# Tuning an antibody against a heavy-metal-associated domain

How can an antibody grip a surface where acidic and basic side chains mingle with exposed backbone and small hydrophobic patches? Each polar group it covers gives up water and needs a new partner. That is the problem posed by this site on a heavy-metal-associated domain-containing protein from Bizionia myxarmorum. Every structure and binding effect described here is computed, not measured.

Target: MRLTNSLNFNHYIMIDTYTISGMTCSGCKKSVEEALLKLEAIDAVNINLETAEAKITMNKKVEMAILQDALSGSYTISKKEKSHIFKRFKI

Starting antibody Fv: VH: EVKLVESGGGLVQPGGSLSLSCAASGFTFSDYTMTWVRQPPGKALEWLALIRRKKKRETTEYSASVKGRFTISRDNSQSILYLQMNALRAEDSATYYCTRLDNGIDALDYWGQGTTLTVSS VL: DIQMTQSPASLSVSVGETVTITCRATKNVYKMLAWYQQKQGRSPQLLVYAADNLADGVPSRFSGSGSGTQFSLRINSLQSEDFGNYYCQHVYGPPYTFGGGTKLEIK

Predicted structure:
């Protein structure tokens, strides 16, 4: 449901875990983090290189196609099965 | 009510400098990405720069037309947005608008009245 | 950078007519496109967000449509207060470029 009152939108938090293949070094981690953080809807990115997992904190749902487009080149992103840690709060 | 009020416009010589400010009220300023947009007389709107909200570490982005010459900054304690403009050129003559980006709707939802800069020799 | 091509550059129409303004992006911006109205001597105001959602207080005679690279703003049954300039803007990622604008004039 789209909220019509924009004053409190920044208090919504969604956290999903994704798999990003193609990250082979710490430089790749930084590149991926920077690319994703250019999306205004993304507040934080936490990457574990050993598992190729990214926990992405979003203030609204971001479609997979948009996430993939932000990651040009050799990176592939897919969504890990949800664990129901996804939360939203509203003032 | 959300309110944005720009000030600091004026007449400047080419190569000169000027600082614009935008006083914000009616919302939690630090929660929003803020943007400067300009409009030369009779011309289209031009996006210039943004400074991100506090949660995103207030990182900045610039259009190629102003990068290296203009600096966007914010004072979250006073709810003021700034634009420092250096090495001004005639093509920088425009009305400058302070705007708020609402990341929930992905749009510039509130605009100030604008402040006018004229750069002439 | 993503460029926005807006057409037509100007229109001369009568009250009561229906108009369509188009906006084309050089790359996929999904539905991350806004429309703004600017009346003579005034600041722009948000009209449509996310391609097809009306901002609060905008009359239902306005509608937006499109996704990807092709977008339209339609104004049914024009009223005298609708004349002015219209701009599209993508907000996919910086720079958040605007279209060149469309001037809507009374015939």
């Amino acid at each position: 449901m789209r909220l019509t009152n924009s004053l409190n939108f920044n208090h919504y938090i969604m956290i999903d875990t994704y798999t990003i293949s193609g990250m082979t070094c710490s430089g790749c981690k930084k590149s991926v983090e920077e690319a994703l953080l250019k999306l205004e809807a993304i507040d934080a990115v936490n990457i574990n290189l050993e598992t190729a997992e990214a926990k992405i904190t979003m203030n609204k749902k971001v479609e997979m196609a948009i996430l993939q487009d932000a990651l040009s080149g050799s990176y592939t992103i897919s969504k890990k099965e949800k664990s129901h840690i996804f939360k939203r709060f509203k003032i | 009510e959300v309110k944005l009020v720009e000030s600091g416009g004026g007449l400047v010589q080419p190569g000169g400098s000027l600082s614009l400010s935008c006083a914000a009220s009616g919302f939690t300023f630090s929660d929003y990405t803020m943007t400067w947009v300009r409009q030369p007389p009779g011309k289209a709107l031009e996006w210039l720069a943004l400074i991100r909200r506090k949660k995103k570490r207030e990182t900045t982005e610039y259009s190629a037309s102003v990068k290296g010459r203009f600096t966007i900054s914010r004072d979250n304690s006073q709810s003021i947005l700034y634009l420092q403009m250096n090495a001004l050129r005639a093509e920088d003559s425009a009305t400058y608008y302070c705007t708020r980006l609402d990341n929930g709707i992905d749009a510039l939802d509130y605009w100030g009245q604008g402040t006018t800069l004229t750069v002439s020799s | 950078d993503i460029q926005m091509t807006q057409s037509p550059a100007s229109l001369s129409v009568s009250v009561g007519e229906t108009v369509t303004i188009t906006c084309r992006a050089t790359k996929n911006v999904y539905k991350m496109l806004a429309w703004y109205q600017q009346k003579q001597g005034r600041s722009p105001q948000l009209l449509v967000y996310a391609a097809d959602n009306l901002a609060d207080g905008v009359p239902s005679r306005f509608s937006g449509s499109g996704s990807g690279t092709q977008f339209s703003l339609r104004i049914n049954s024009l009223q005298s207060e609708d004349f002015g300039n219209y701009y599209c803007q993508h907000v996919y990622g910086p720079p958040y470029t605007f279209g060149g604008g469309t001037k809507l004039e009374i015939k």

Antibody residues carry HC (heavy chain) or LC (light chain) and are numbered sequentially along each chain. Residues without a prefix belong to the target.

Initially, HC Thr33, HC Arg52 and HC Arg53 engage Glu40, while HC Asp106 forms a salt bridge with Lys60. LC Tyr30 lies against the helical residues Ala65, Ile66 and Asp69. This design is the first lead, and each trial is compared with the current lead.

## Trial 1: HC lysine 56 to leucine

With leucine at this CDR-H2 position, the antibody is predicted to bind far more weakly. The lysine hydrogen-bonds to the backbone of Leu37, Leu39 and Ile42, whereas the variant yields no reliable binding arrangement. Leucine cannot donate side-chain hydrogen bonds, so the mutation probably removes an anchor. Lysine stays.

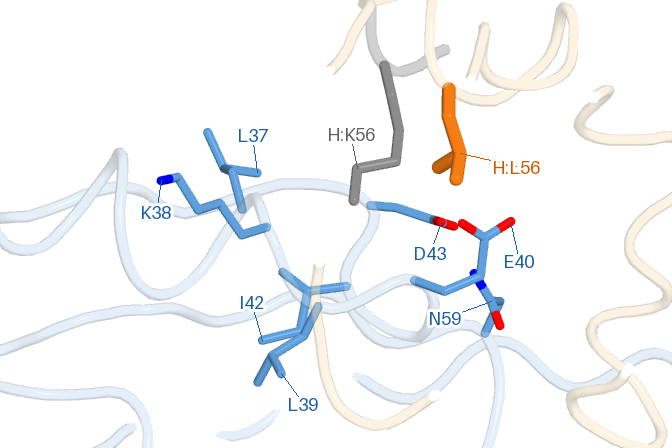
HC lysine 56 to leucine near Leu37, Leu39 and Ile42, with the old side chain gray, the new one orange and target residues blue. Here and below, any dashes link polar atoms that lie close in one sampled model; a bond that most other predictions lack is treated as absent in the text.

## Trial 2: HC arginine 53 to tyrosine, LC tyrosine 49 to glutamine, LC tyrosine 92 to asparagine

Together, these mutations leave predicted affinity about the same. In CDR-H2, HC Arg53 bridges to Glu40 and Asp43, while the tyrosine hydrogen-bonds to Asp43 and Asn59. Framework residue LC Gln49 grazes Arg2, and LC Asn92 loses its predecessor's faint contacts. LC Tyr96 picks up Glu40 as HC Thr33 releases it, perhaps compensating. None is kept.

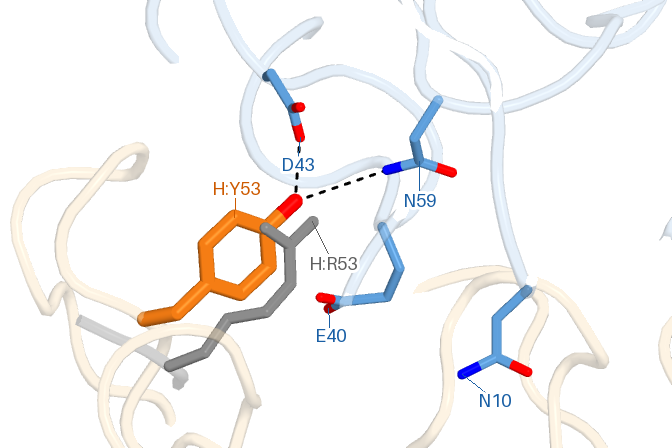
HC arginine 53 to tyrosine beside Glu40, Asp43 and Asn59.

## Trial 3: HC leucine 101 to threonine, LC tyrosine 92 to histidine, LC proline 94 to tyrosine

This combination is neither superior nor inferior by the score. In CDR-L3, LC His92 hydrogen-bonds to Asp69, and LC Tyr94 to Glu40 and the Lys38 backbone. However, HC Thr101 gives up leucine's packing on Glu40, and the antibody shifts, losing backbone bonds to Glu40 and Lys60. Gains and losses may cancel, and the lead stands.

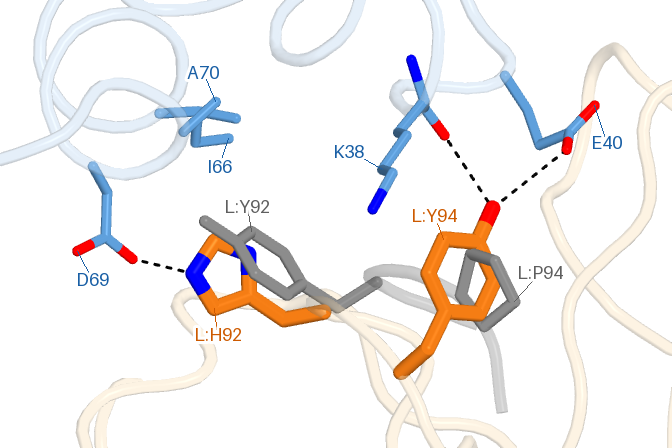
LC tyrosine 92 to histidine and LC proline 94 to tyrosine, with Lys38, Glu40 and Asp69.

## Trial 4: HC asparagine 103 to serine

Serine at this CDR-H3 position makes a better predicted binder. Both residues rest on Glu40 and bond to Lys60 through the backbone, but serine adds a hydrogen bond to Asn59. The smaller side chain probably fits better between these target loops. The mutation joins the lead.

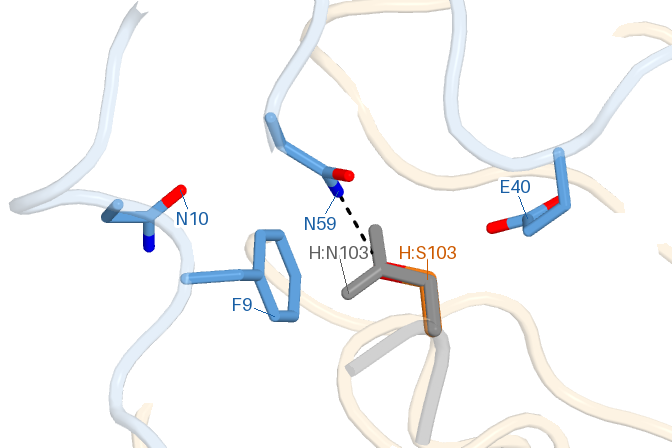
HC asparagine 103 to serine near Glu40 and Asn59.

## Trial 5: LC glycine 93 to leucine

Predicted affinity increases with this CDR-L3 mutation. Glycine makes no lasting contact, whereas leucine packs against Lys38 and Leu39, and neighboring LC Tyr92 also settles onto Leu39. Covering this nonpolar surface, which includes lysine's hydrocarbon stem, seems to outweigh losing the LC Tyr30 bond to Asp69 and the HC Asp31 contact with Asn10. Leucine is carried forward.

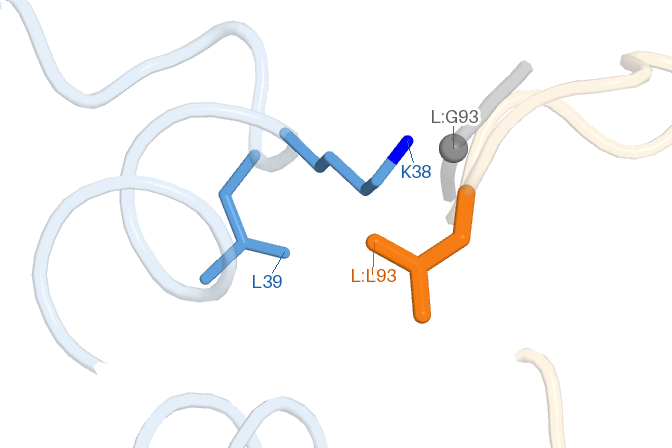
LC glycine 93 to leucine beside Lys38 and Leu39.

## Trial 6: HC glycine 104 to leucine, LC tyrosine 30 to phenylalanine, LC valine 91 to leucine

These mutations are jointly expected to enhance affinity. HC Leu104 retains glycine's backbone bond to Lys60 and adds packing on His11 and Asn59. In CDR-L1, LC Phe30 loses the hydroxyl's bond to the Ala65 backbone but still covers Ala65, Ile66 and Asp69. LC position 91 makes no stable contact either way, while LC Tyr92 gains a bond to the Ala70 backbone. Added packing is a plausible cause, though no single mutation can be credited. All three are kept.

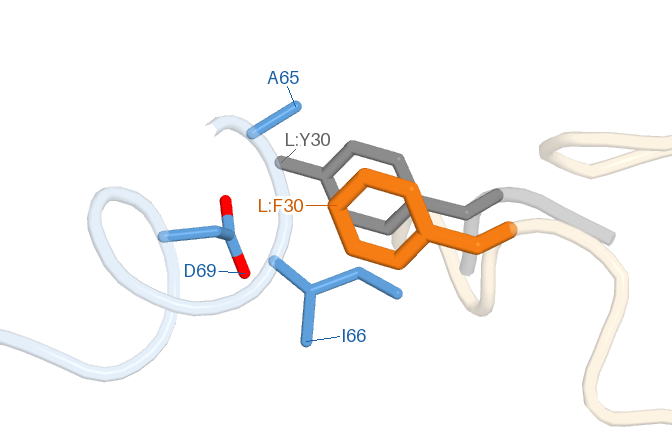
LC tyrosine 30 to phenylalanine against Ala65, Ile66 and Asp69.

## Trial 7: LC aspartate 56 to leucine

This CDR-L2 mutation has no clear effect on predicted affinity. Aspartate's salt bridge with Arg2 disappears, leucine finds no partner, and the antibody shifts. The bridge may contribute little because water competes for both charges. The lead retains aspartate.

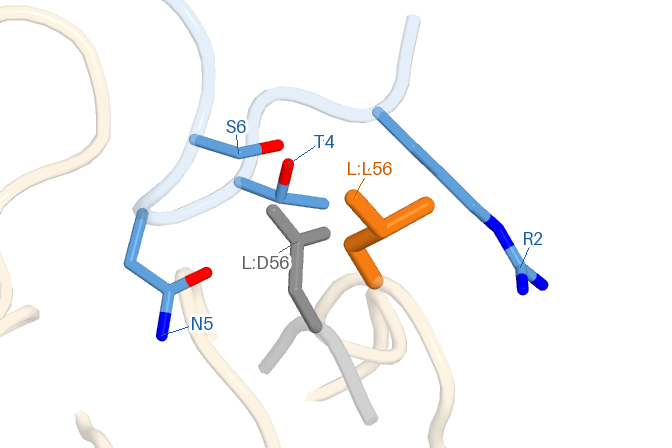
LC aspartate 56 to leucine near Arg2 and Thr4.

## Trial 8: HC aspartate 31 to tyrosine

The CDR-H1 variant is predicted to bind about as tightly as the current lead. Aspartate no longer contacts the target consistently, while tyrosine packs on Phe9 and hydrogen-bonds to Asn10. These additions do not explain the flat result, and the mutation is dropped.

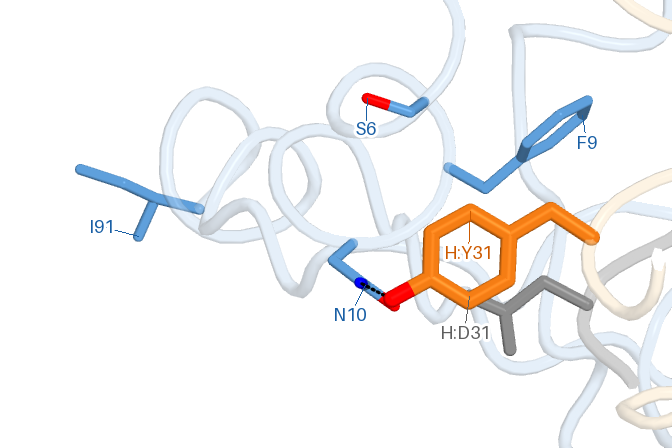
HC aspartate 31 to tyrosine beside Phe9 and Asn10.

## Trial 9: HC lysine 56 to tryptophan, HC isoleucine 105 to tyrosine, LC proline 94 to tryptophan

Predicted affinity decreases sharply with this set. HC Trp56 lies on Asp43 and Asn59, abandoning lysine's backbone hydrogen bonds. HC Tyr105 loses a faint contact with Lys60, LC Trp94 packs on Lys38, and the antibody shifts. The effects cannot be separated, but trial 1 makes the missing lysine the likeliest cause. The set is discarded.

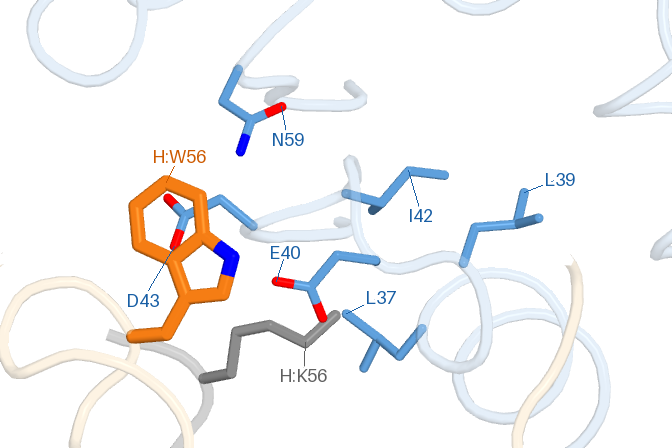
HC lysine 56 to tryptophan among Leu37, Leu39, Ile42, Asp43 and Asn59.

## Trial 10: HC aspartate 102 to alanine, HC serine 103 to isoleucine, LC phenylalanine 30 to methionine

The resulting antibody is a poorer predicted binder. HC position 102 stays out of contact, HC Ile103 lacks serine's bond to Asn59, and LC Met30 leaves the Ala65, Ile66 and Asp69 patch for Glu63. As the antibody moves, HC Leu104 releases Asn59 and Lys60. Disturbance on either chain could be responsible, and the lead is unchanged.

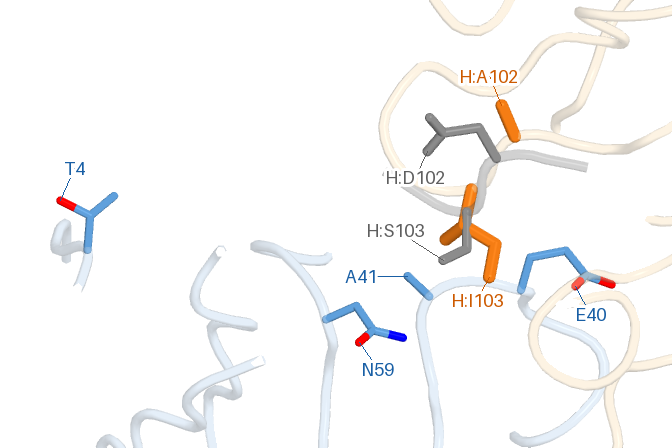
HC serine 103 to isoleucine and HC aspartate 102 to alanine, with Glu40, Ala41 and Asn59.

## Trial 11: HC tyrosine 110 to tryptophan

Enlarging this CDR-H3 ring leaves predicted affinity essentially level. Neither residue steadily contacts the target, which probably explains the indifference, although LC Tyr49 now rests on Arg2. Tyrosine remains.

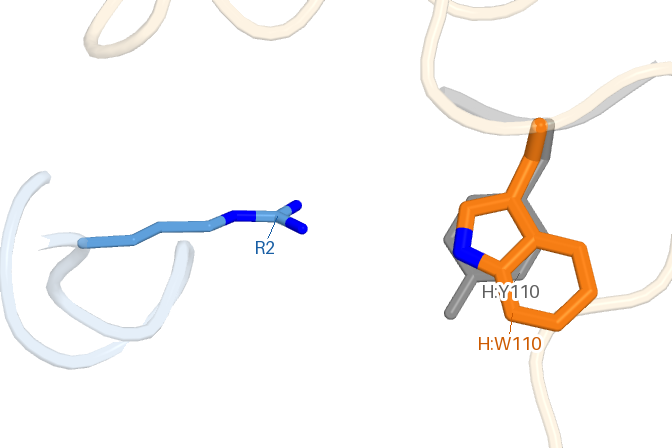
HC tyrosine 110 to tryptophan, shown with Arg2.

## Trial 12: HC lysine 55 to valine, LC aspartate 52 to serine, LC proline 94 to alanine

By the score, this variant is on a par with the current lead. HC Val55, like lysine, only brushes Asp43. LC position 52 stays clear of the target, and LC Ala94 loses a marginal contact with Lys38. Glu40 exchanges its bonds with HC Thr33 and the HC Arg53 side chain for ones with HC Arg52 and LC Tyr96, suggesting interchangeable partners. Nothing is adopted.

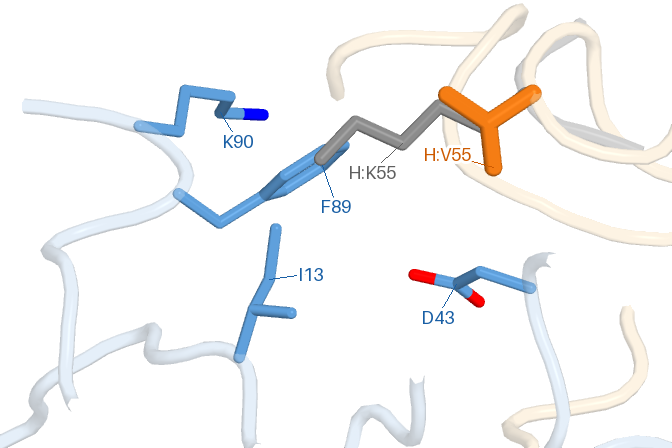
HC lysine 55 to valine near Ile13 and Asp43.

## Trial 13: HC serine 103 to valine

Valine here is expected neither to enhance nor to reduce affinity. It replaces serine's hydrogen bond to Asn59 with packing on Asn59 and Ala41. HC Leu104 loses Asn59 and Lys60, while HC Arg52 bridges to Glu40. Serine's hydroxyl thus appears dispensable when other contacts compensate, but the lead keeps it.

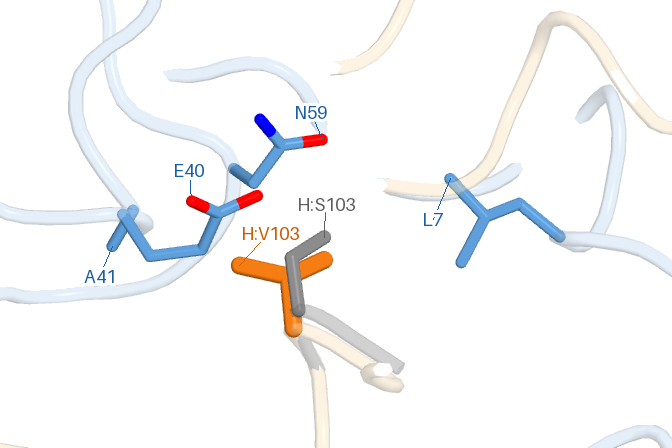
HC serine 103 to valine beside Glu40, Ala41 and Asn59.

## Trial 14: HC arginine 53 to lysine

Predicted affinity holds steady with this charge-preserving mutation. Lysine keeps arginine's salt bridge to Asp43 but releases Glu40. HC Arg52 takes over Glu40, and HC Lys55 also bridges to Asp43, so neighboring positive charges seem to cover for one another. Arginine stays.

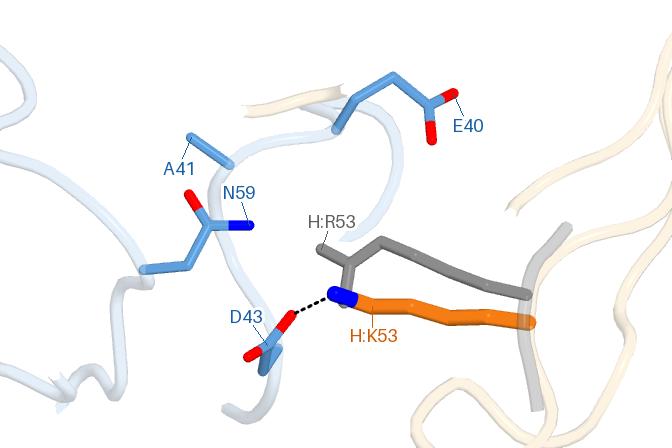
HC arginine 53 to lysine near Glu40 and Asp43.

## Trial 15: HC aspartate 31 to valine

This variant is a comparable predicted binder. Neither side chain holds on to the target, and HC Lys56 regains some packing on Ile42. As with tyrosine in trial 8, the position seems to matter little, and the mutation is not retained.

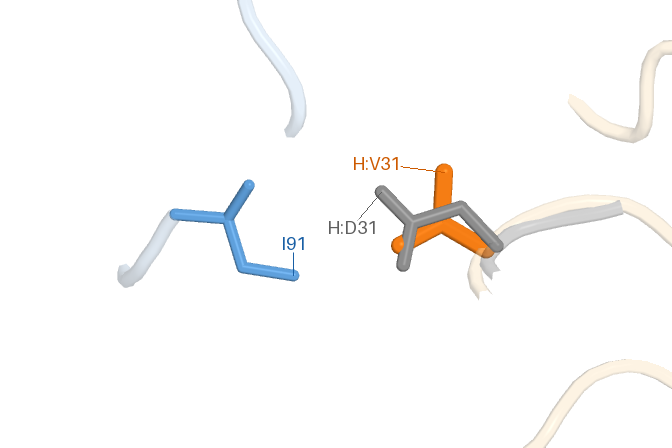
HC aspartate 31 to valine, shown with Ile91.

## The resulting design

The best design comes from trial 6 and is predicted to bind far more tightly than the start, with a confidently modelled interface. It carries HC Ser103, HC Leu104, LC Phe30, LC Leu91 and LC Leu93.

Final sequence: VH: EVKLVESGGGLVQPGGSLSLSCAASGFTFSDYTMTWVRQPPGKALEWLALIRRKKKRETTEYSASVKGRFTISRDNSQSILYLQMNALRAEDSATYYCTRLDSLIDALDYWGQGTTLTVSS VL: DIQMTQSPASLSVSVGETVTITCRATKNVFKMLAWYQQKQGRSPQLLVYAADNLADGVPSRFSGSGSGTQFSLRINSLQSEDFGNYYCQHLYLPPYTFGGGTKLEIK

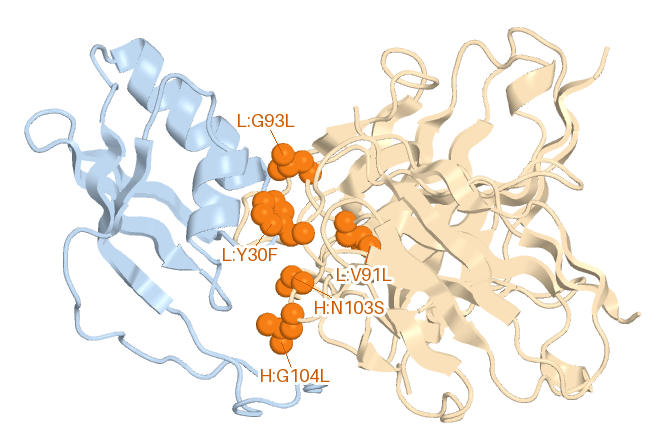
The final complex, with the target pale blue, the antibody pale orange and side chains that differ from the start as orange spheres.

## What this target wants from a binder

Above all, the predictions favor lysine at HC 56, donating hydrogen bonds to the backbone of Leu37, Leu39 and Ile42. Around Glu40 and Asp43 they favor positive charges and hydrogen-bond donors, although the exact partners can vary. HC 103 suits a compact residue that reaches Asn59, such as serine or valine, with HC Leu104 packing alongside and HC Asp106 pairing with Lys60.

On the light chain, the predictions favor leucine at LC 93 over Lys38 and Leu39, with LC Tyr92 reaching Asp69 and Ala70. An aromatic ring at LC 30 also appears to suit the helical patch around Ile66.

They argue against hydrophobic replacements for HC Lys56, and against combinations that pull CDR-H3 from Asn59 while moving LC 30 off its patch. The mutations tried at HC 31, HC 110 and LC 56 offer no predicted gain, even when they add contacts.